Client: The target is a SymE family type I addiction module toxin from Serratia microhaemolytica, possibly just one domain of it: MNTLKYNHDQLGNCIPVLSIEGKDITKAGFTSNAVYVIDKLDTALMLTLLEDEEDIKTVICNCRNNHNQDIALDTVAESGELYLAGEWLIETGLAGQPLDIFVTQGEVIVERAVA

The starting nanobody, numbered sequentially along its chain, is: QVQLQESGGGLVQAGGSLRLSCAASGRNTFFVAIGWFRQAPGKEREFVTAISADGSPTNYADSVKGRFTISRDNAKNTAYLQMNSLKPEDTAVYYCAGGRFSKSTSAERYHYWGQGTQVTVSS

Folding the sequences together gives this model.
Amino acid sequence: MNTLKYNHDQLGNCIPVLSIEGKDITKAGFTSNAVYVIDKLDTALMLTLLEDEEDIKTVICNCRNNHNQDIALDTVAESGELYLAGEWLIETGLAGQPLDIFVTQGEVIVERAVA
Amino acid sequence: QVQLQESGGGLVQAGGSLRLSCAASGRNTFFVAIGWFRQAPGKEREFVTAISADGSPTNYADSVKGRFTISRDNAKNTAYLQMNSLKPEDTAVYYCAGGRFSKSTSAERYHYWGQGTQVTVSS
């Protein structure tokens, strides 16, 4: 059963964490240091690989020039892990719920599991 | 969430022109690329053209080069497809799509789609 977990930040605050890893993630193109965009949807997270350097620059510019917090960038960890952490995860409605993780080429979707 | 809405389709005689619009509204209206696809009856959906966020066209399908021009107005969150010298073979439902890959001609790389607008070119 996939669920959000909690860890401590460098100041000792308890923060929510979602860690996604495995061969399916790597085969979908999420390899070490690959760049992906995080779309915060109403009831889900969508993670999409950015492969083109110009596309990456375009998203970076948009994130820096825009107060819209529904889009963010991150990189796949050296370990191959997609590591998401922070209070913003609570705002997604995913906390305290079983989660479904769907993986396709260049895309990961995380949403609340259906009962 | 985000909605894409096409407009500007209709019936036109061969040799005529139409201008399609694709308006984005809602949250997360930012796309790295906005593309146009079309699907004729009994055929697979095919790529027509796309435009990046900076306004540079990326590709045109060979069948439309020199006749179609894509543009966008980021202030209005709208992309346009100017279609000139229309042929009966251009008859199709035209779809706009939004994605994260400015160079993709593959529909699978576009995650947001409009409902489509009919273009019919009579001979």
């Amino acid at each position: 059963m996939n669920t959000l977990k909690y860890n401590h930040d460098q100041l000792g605050n308890c923060i929510p964490v979602l860690s996604i890893e495995g061969k399916d993630i790597t085969k979908a193109g999420f390899t070490s240091n690959a760049v992906y965009v995080i779309d915060k949807l109403d009831t889900a997270l969508m993670l999409t690989l950015l492969e083109d350097e110009e596309d990456i620059k375009t998203v970076i510019c948009n994130c820096r020039n825009n107060h819209n917090q529904d889009i963010a960038l991150d990189t796949v960890a050296e370990s191959g892990e997609l590591y998401l952490a922070g209070e913003w995860l609570i705002e997604t409605g995913l906390a305290g719920q079983p989660l479904d993780i769907f993986v396709t080429q260049g895309e990961v979707i995380v949403e609340r599991a259906v009962a | 969430q985000v909605q894409l809405q096409e407009s500007g389709g209709g019936l036109v005689q061969a040799g005529g022109s139409l201008r399609l619009s694709c308006a984005a509204s809602g949250r997360n209206t930012f796309f790295v690329a906005i593309g146009w696809f079309r699907q004729a009856p009994g055929k697979e959906r095919e790529f027509v053209t796309a435009i990046s966020a900076d306004g540079s066209p990326t590709n045109y399908a060979d069948s439309v080069k020199g006749r179609f021009t894509i543009s966008r107005d980021n202030a209005k969150n709208t992309a346009y497809l100017q279609m000139n010298s229309l042929k009966p073979e251009d008859t199709a439902v035209y779809y706009c799509a939004g994605g994260r890959f400015s160079k993709s001609t593959s529909a699978e790389r576009y995650h947001y789609w409009g409902q489509g607008t009919q273009v019919t070119v009579s001979s």

Consultant: Every structure and effect on binding here is a computed estimate, plausible but not measured.

Client: The first step swaps R27->S and F30->L in the binder's CDR1. What happens?

Consultant: Predicted affinity falls. Neither the start nor this variant settles into a reliable position on the target, so contacts cannot explain the drop. The start remains the baseline.

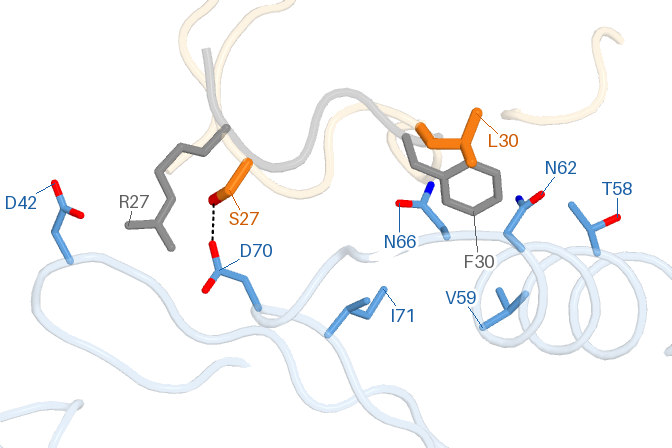
R27->S and F30->L near target D42, N62, D70 and I71, with old side chains gray, new ones orange and target residues blue. Only one of the repeated predictions is pictured each time, with dashes for its possible hydrogen bonds; the text follows the consensus of the predictions, so the two can differ.

Client: What about T29->V, in the same loop?

Consultant: It is predicted to be harmless, though no real gain, and is not kept. Valine replaces threonine's hydroxyl with a methyl and makes no consistent contact with the target.

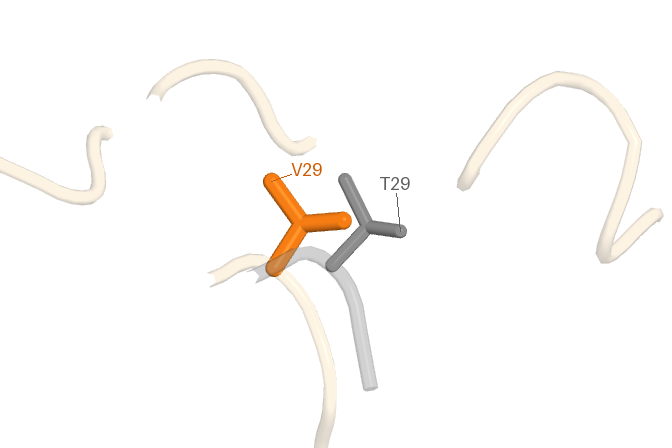
T29->V, with no target residue close enough to draw.

Client: And R109->N with H111->R, in CDR3?

Consultant: The pair is inferior by the score. It moves a positive charge along the loop, but the binder's placement stays uncertain.

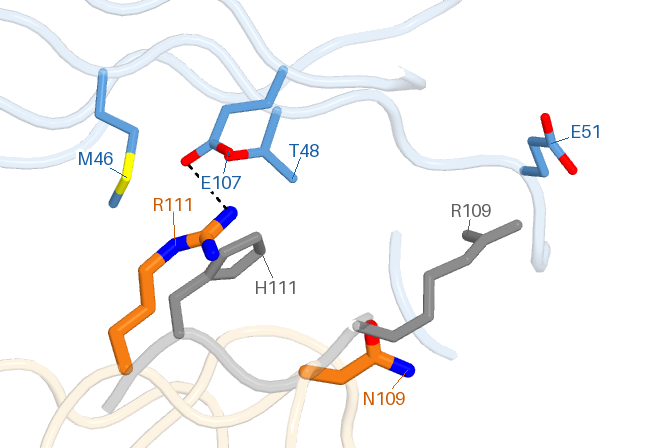
R109->N and H111->R near target M46, T48, E51 and E107.

Client: How do A53->L in CDR2 and S102->K in CDR3 fare?

Consultant: Their predicted effect is negative. Both add bulk and one adds charge, yet no dependable binding mode appears.

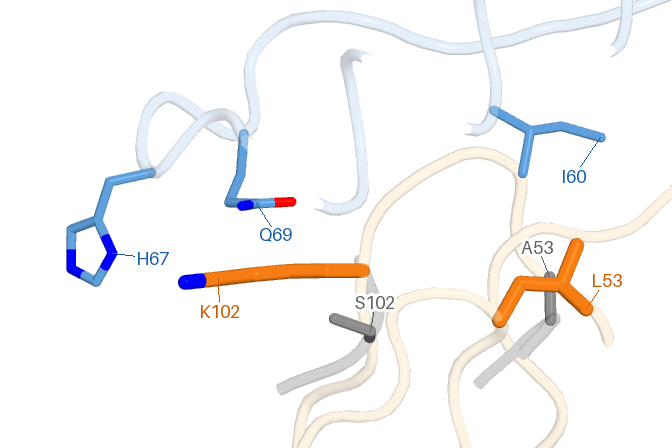
A53->L and S102->K near target I60, H67 and Q69, with the old binder laid onto the new pose.

Client: What does H111->N do alone?

Consultant: It is predicted to be harmful. A smaller amide replaces the ring, but there are no trustworthy contacts to say why that matters.

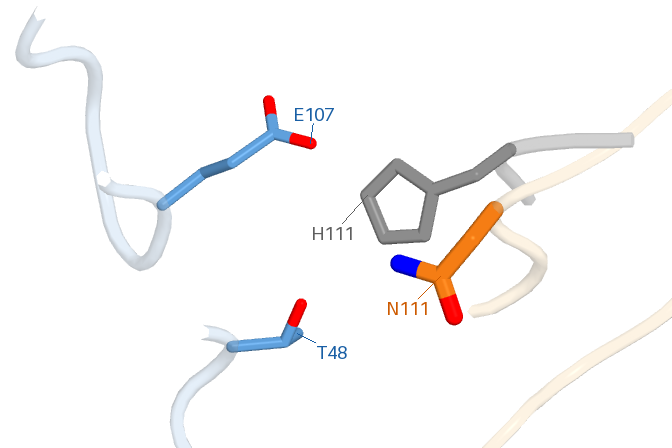
H111->N near target T48 and E107.

Client: Suppose we combine F30->N and S102->R.

Consultant: Predicted affinity drops. Trading an aromatic ring for a polar group in CDR1 and adding a charge in CDR3 leaves the docking unresolved.

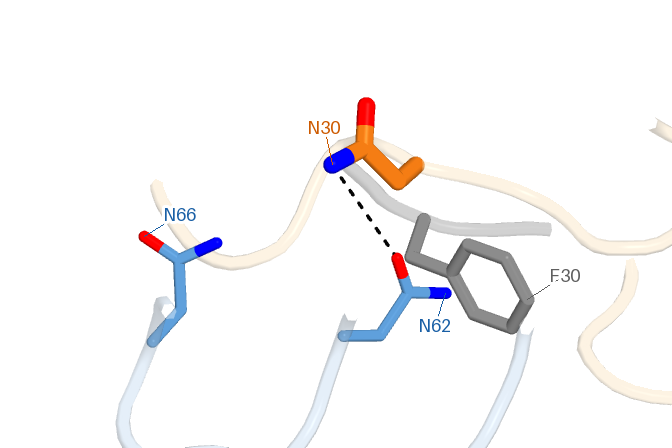
F30->N near target N62 and N66, with the old binder laid onto the new pose.

Client: And F30->K with S102->N?

Consultant: That is predicted to destabilize the complex. The positive charge now sits in CDR1, and the placement is still unreliable.

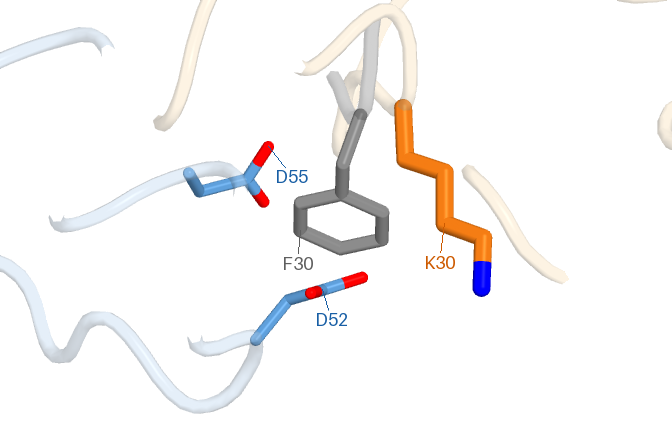
F30->K near target D52 and D55, with the old binder laid onto the new pose.

Client: What about F30->Y with S102->K?

Consultant: This is inferior by the score too, with no clear pose. Each swap at binder position 102 has come with another, so the losses cannot be pinned on it.

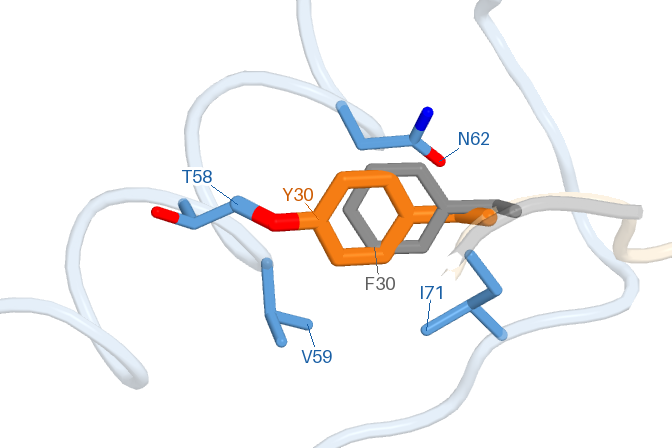
F30->Y near target T58, V59, N62 and I71.

Client: How about F30->W and V32->I?

Consultant: The predicted effect is negative. Larger hydrophobic groups in CDR1 do not settle the binder, and the start is still the baseline.

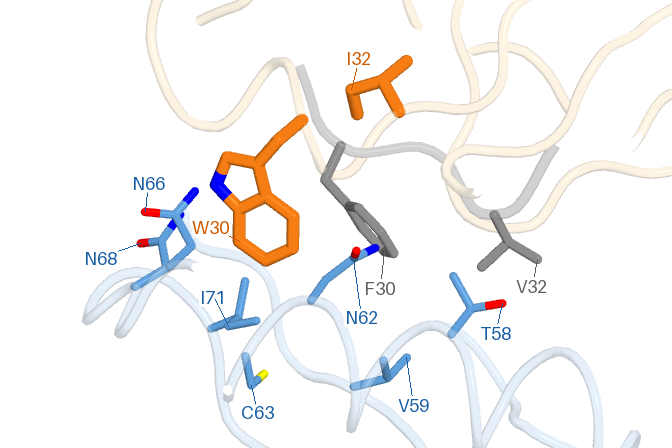
F30->W and V32->I near target T58, V59, N62 and I71.

Client: What comes of R100->Y and S106->T in CDR3?

Consultant: Predicted affinity rises sharply, and the binder now has a defined pose. Its Y100 lies against V37 and D39 on a target strand and hydrogen-bonds to D39. Tyrosine suits such a spot, with a rigid ring to cover nonpolar surface and a hydroxyl for the carboxylate. The binder's T106 has no lasting contact, so the tyrosine is the likelier cause, though this step does not separate them. Both swaps enter the baseline.

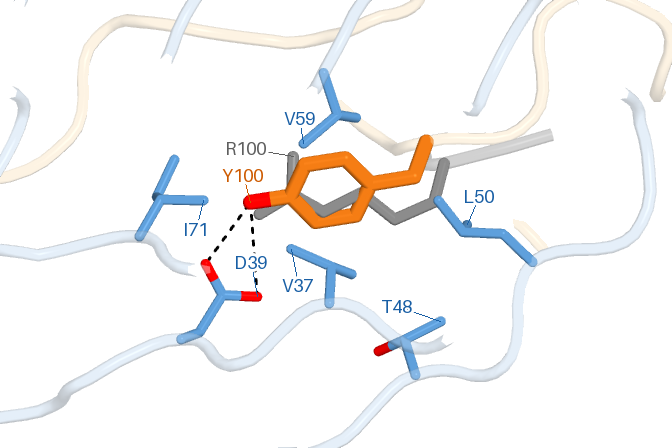
R100->Y near target V37, D39, T48, L50, V59 and I71.

Client: What if that residue changes again, Y100->F?

Consultant: The swap is predicted to be harmful. The ring still touches target V37 and reaches I71, but the hydrogen bond to D39 is gone. Binder F30 also loses target I71, and binder Y112 loses target M46. New hydrogen bonds, from binder N28 to target N68 and binder H111 to target E107, apparently do not compensate. Only the hydroxyl was removed, which suggests it helps anchor the loop. Y100 stays.

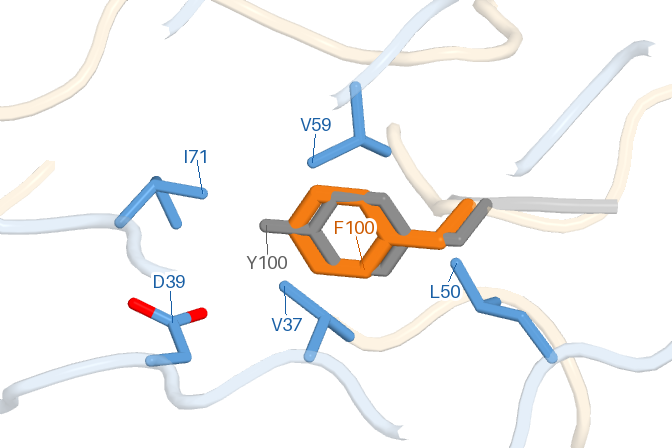
Y100->F near target V37, D39, L50, V59 and I71.

Client: And R27->Y in CDR1 with Y112->H in CDR3?

Consultant: Predicted affinity falls, so neither is kept. Binder R27 forms salt bridges with target D42 and D70, whereas the neutral tyrosine only rests against target K40. Binder H112 preserves the hydrogen bond to target D39, but leans on that residue instead of M46. Either the lost charge pairing or the lost hydrophobic contact could be responsible.

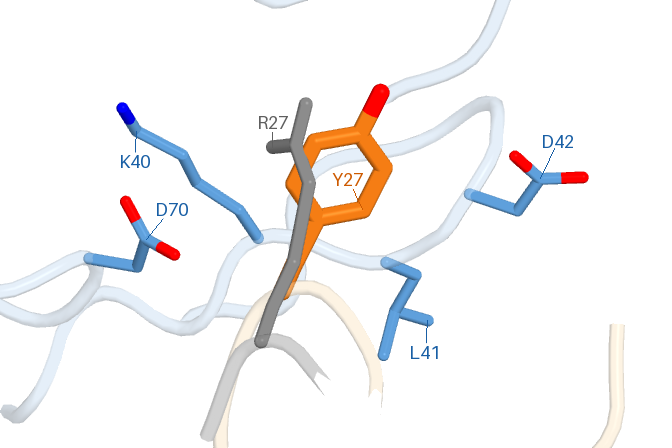
R27->Y near target K40, L41, D42 and D70.

Client: How do D54->S in CDR2 and F101->H in CDR3 compare?

Consultant: Together they are superior by the score and join the baseline. Binder F101 sits against target T48 and L50; histidine gives that up for a hydrogen bond to the backbone of target L49, which phenylalanine's side chain cannot make. Binder R109 gains a salt bridge with target E51, while binder V32 loses target T58. Binder position 54 has no stable contact either way, though shedding a negative charge may help near such an acidic surface. The credit cannot be divided.

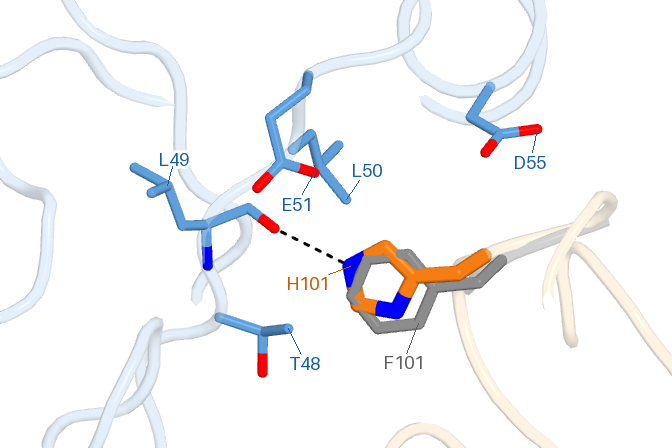
F101->H near target T48, L49, L50, E51 and D55.

Client: What does Y112->E do?

Consultant: It is predicted to destabilize the complex. The tyrosine hydrogen-bonds to target D39 and touches M46; glutamate does neither, and D39 probably repels it. The binder shifts, so that its S52 and A53 hydrogen-bond to target D55, while its F30 loses target T58 and I71 and its V32 loses D55. The baseline keeps Y112.

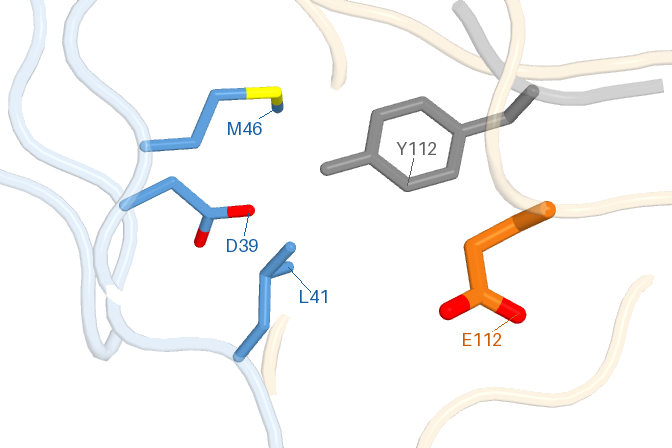
Y112->E near target D39, L41 and M46.

Client: And F30->I, in CDR1?

Consultant: The predicted effect is positive, and the swap is carried forward. Phenylalanine covers target T58, V59, N62 and I71, whereas I30 just hydrogen-bonds through its backbone to N62. Its neighbors gain, however: binder T29 meets N62 and N66 on the target helix, and the backbone of binder N28 bonds to target D70, although binder R27 no longer rests against D70. The smaller side chain plausibly lets the loop seat itself better.

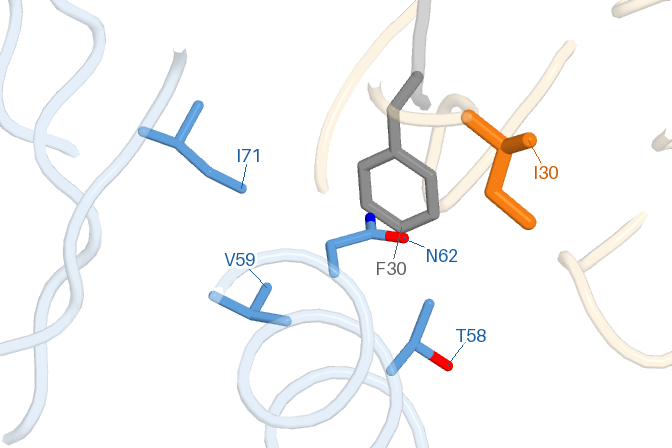
F30->I near target T58, V59, N62 and I71.

Client: What about T29->L with Y100->E?

Consultant: Predicted affinity falls steeply, and the pair is dropped. In the baseline, binder Y100 touches target V37, D39, T48, L50 and V59 and hydrogen-bonds to D39. Glutamate retains only V37 and T48 and puts a negative charge beside D39. Binder L29 touches target V59, N62 and C63, losing threonine's contacts with N66 and I71 and its backbone bond to D70. The pose moves, with binder S52 and A53 bonding to target D55 as binder N28 and V32 lose their partners. Charge repulsion is a likely cause, but the leucine may contribute.

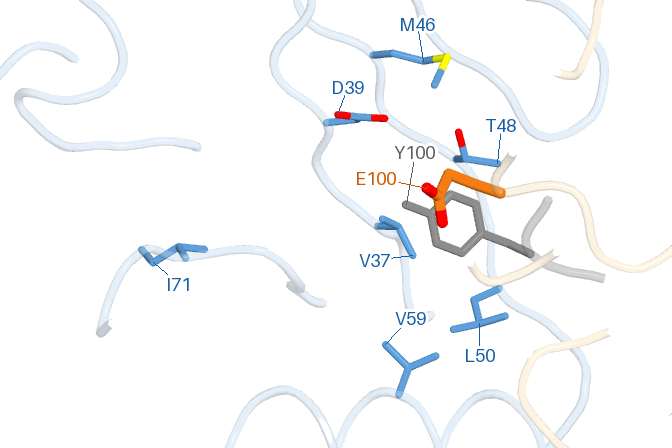
Y100->E near target V37, D39, T48, L50 and V59.

Client: And I30->L?

Consultant: Leucine is inferior by the score. The backbone bond to target N62 survives, and binder R27 regains target D70 with a salt bridge. But the contacts that arrived with isoleucine, binder N28 with target D70 and binder T29 with target N62 and N66, disappear. The two side chains are the same size, so smallness alone is not enough; isoleucine's branch next to the backbone may favor the loop shape that fits. I30 stays.

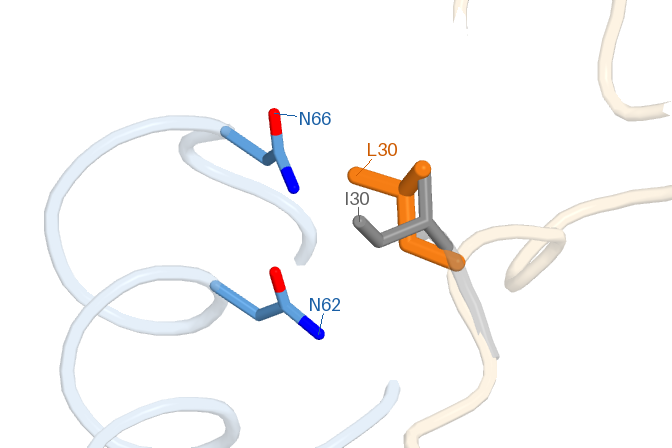
I30->L near target N62 and N66.

Client: Which design is best overall?

Consultant: The one carrying F30->I, D54->S, R100->Y, F101->H and S106->T. It is far superior to the start by the score, and its interface is confidently predicted. Its sequence is: QVQLQESGGGLVQAGGSLRLSCAASGRNTIFVAIGWFRQAPGKEREFVTAISASGSPTNYADSVKGRFTISRDNAKNTAYLQMNSLKPEDTAVYYCAGGYHSKSTTAERYHYWGQGTQVTVSS

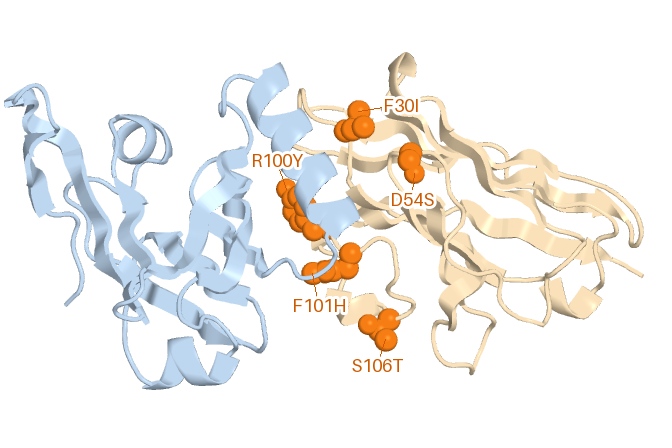
The whole final complex, with the target pale blue, the binder pale orange and side chains that differ from the start as orange spheres.

Client: So what does this target want from a binder?

Consultant: The predictions favor tyrosines at binder positions 100 and 112, both hydrogen-bonding to target D39. Y100 covers the target patch around V37, T48, L50 and V59, while Y112 covers L41 and M46, with binder H111 against M46 and T48.

Around that core, they favor hydrogen-bond donors and positive charges. Binder H101 bonds to the backbone of target L49, binder S102 bonds to target D55, and binder K103 pairs with target D52 and E54. Binder R27 ends up paired with target D39. None of these four is tested alone, so their individual worth is less certain.

In CDR1, they favor isoleucine over phenylalanine or leucine at position 30, with the backbone of binder residues 28 to 30 bonding to target D70 and N62. Binder T29 and V32 supply compact side chains against the target helix.

They weigh against acidic side chains near target D39, losing the hydroxyl of binder Y100, and swaps that pull CDR1 away from target N62, N66 and D70.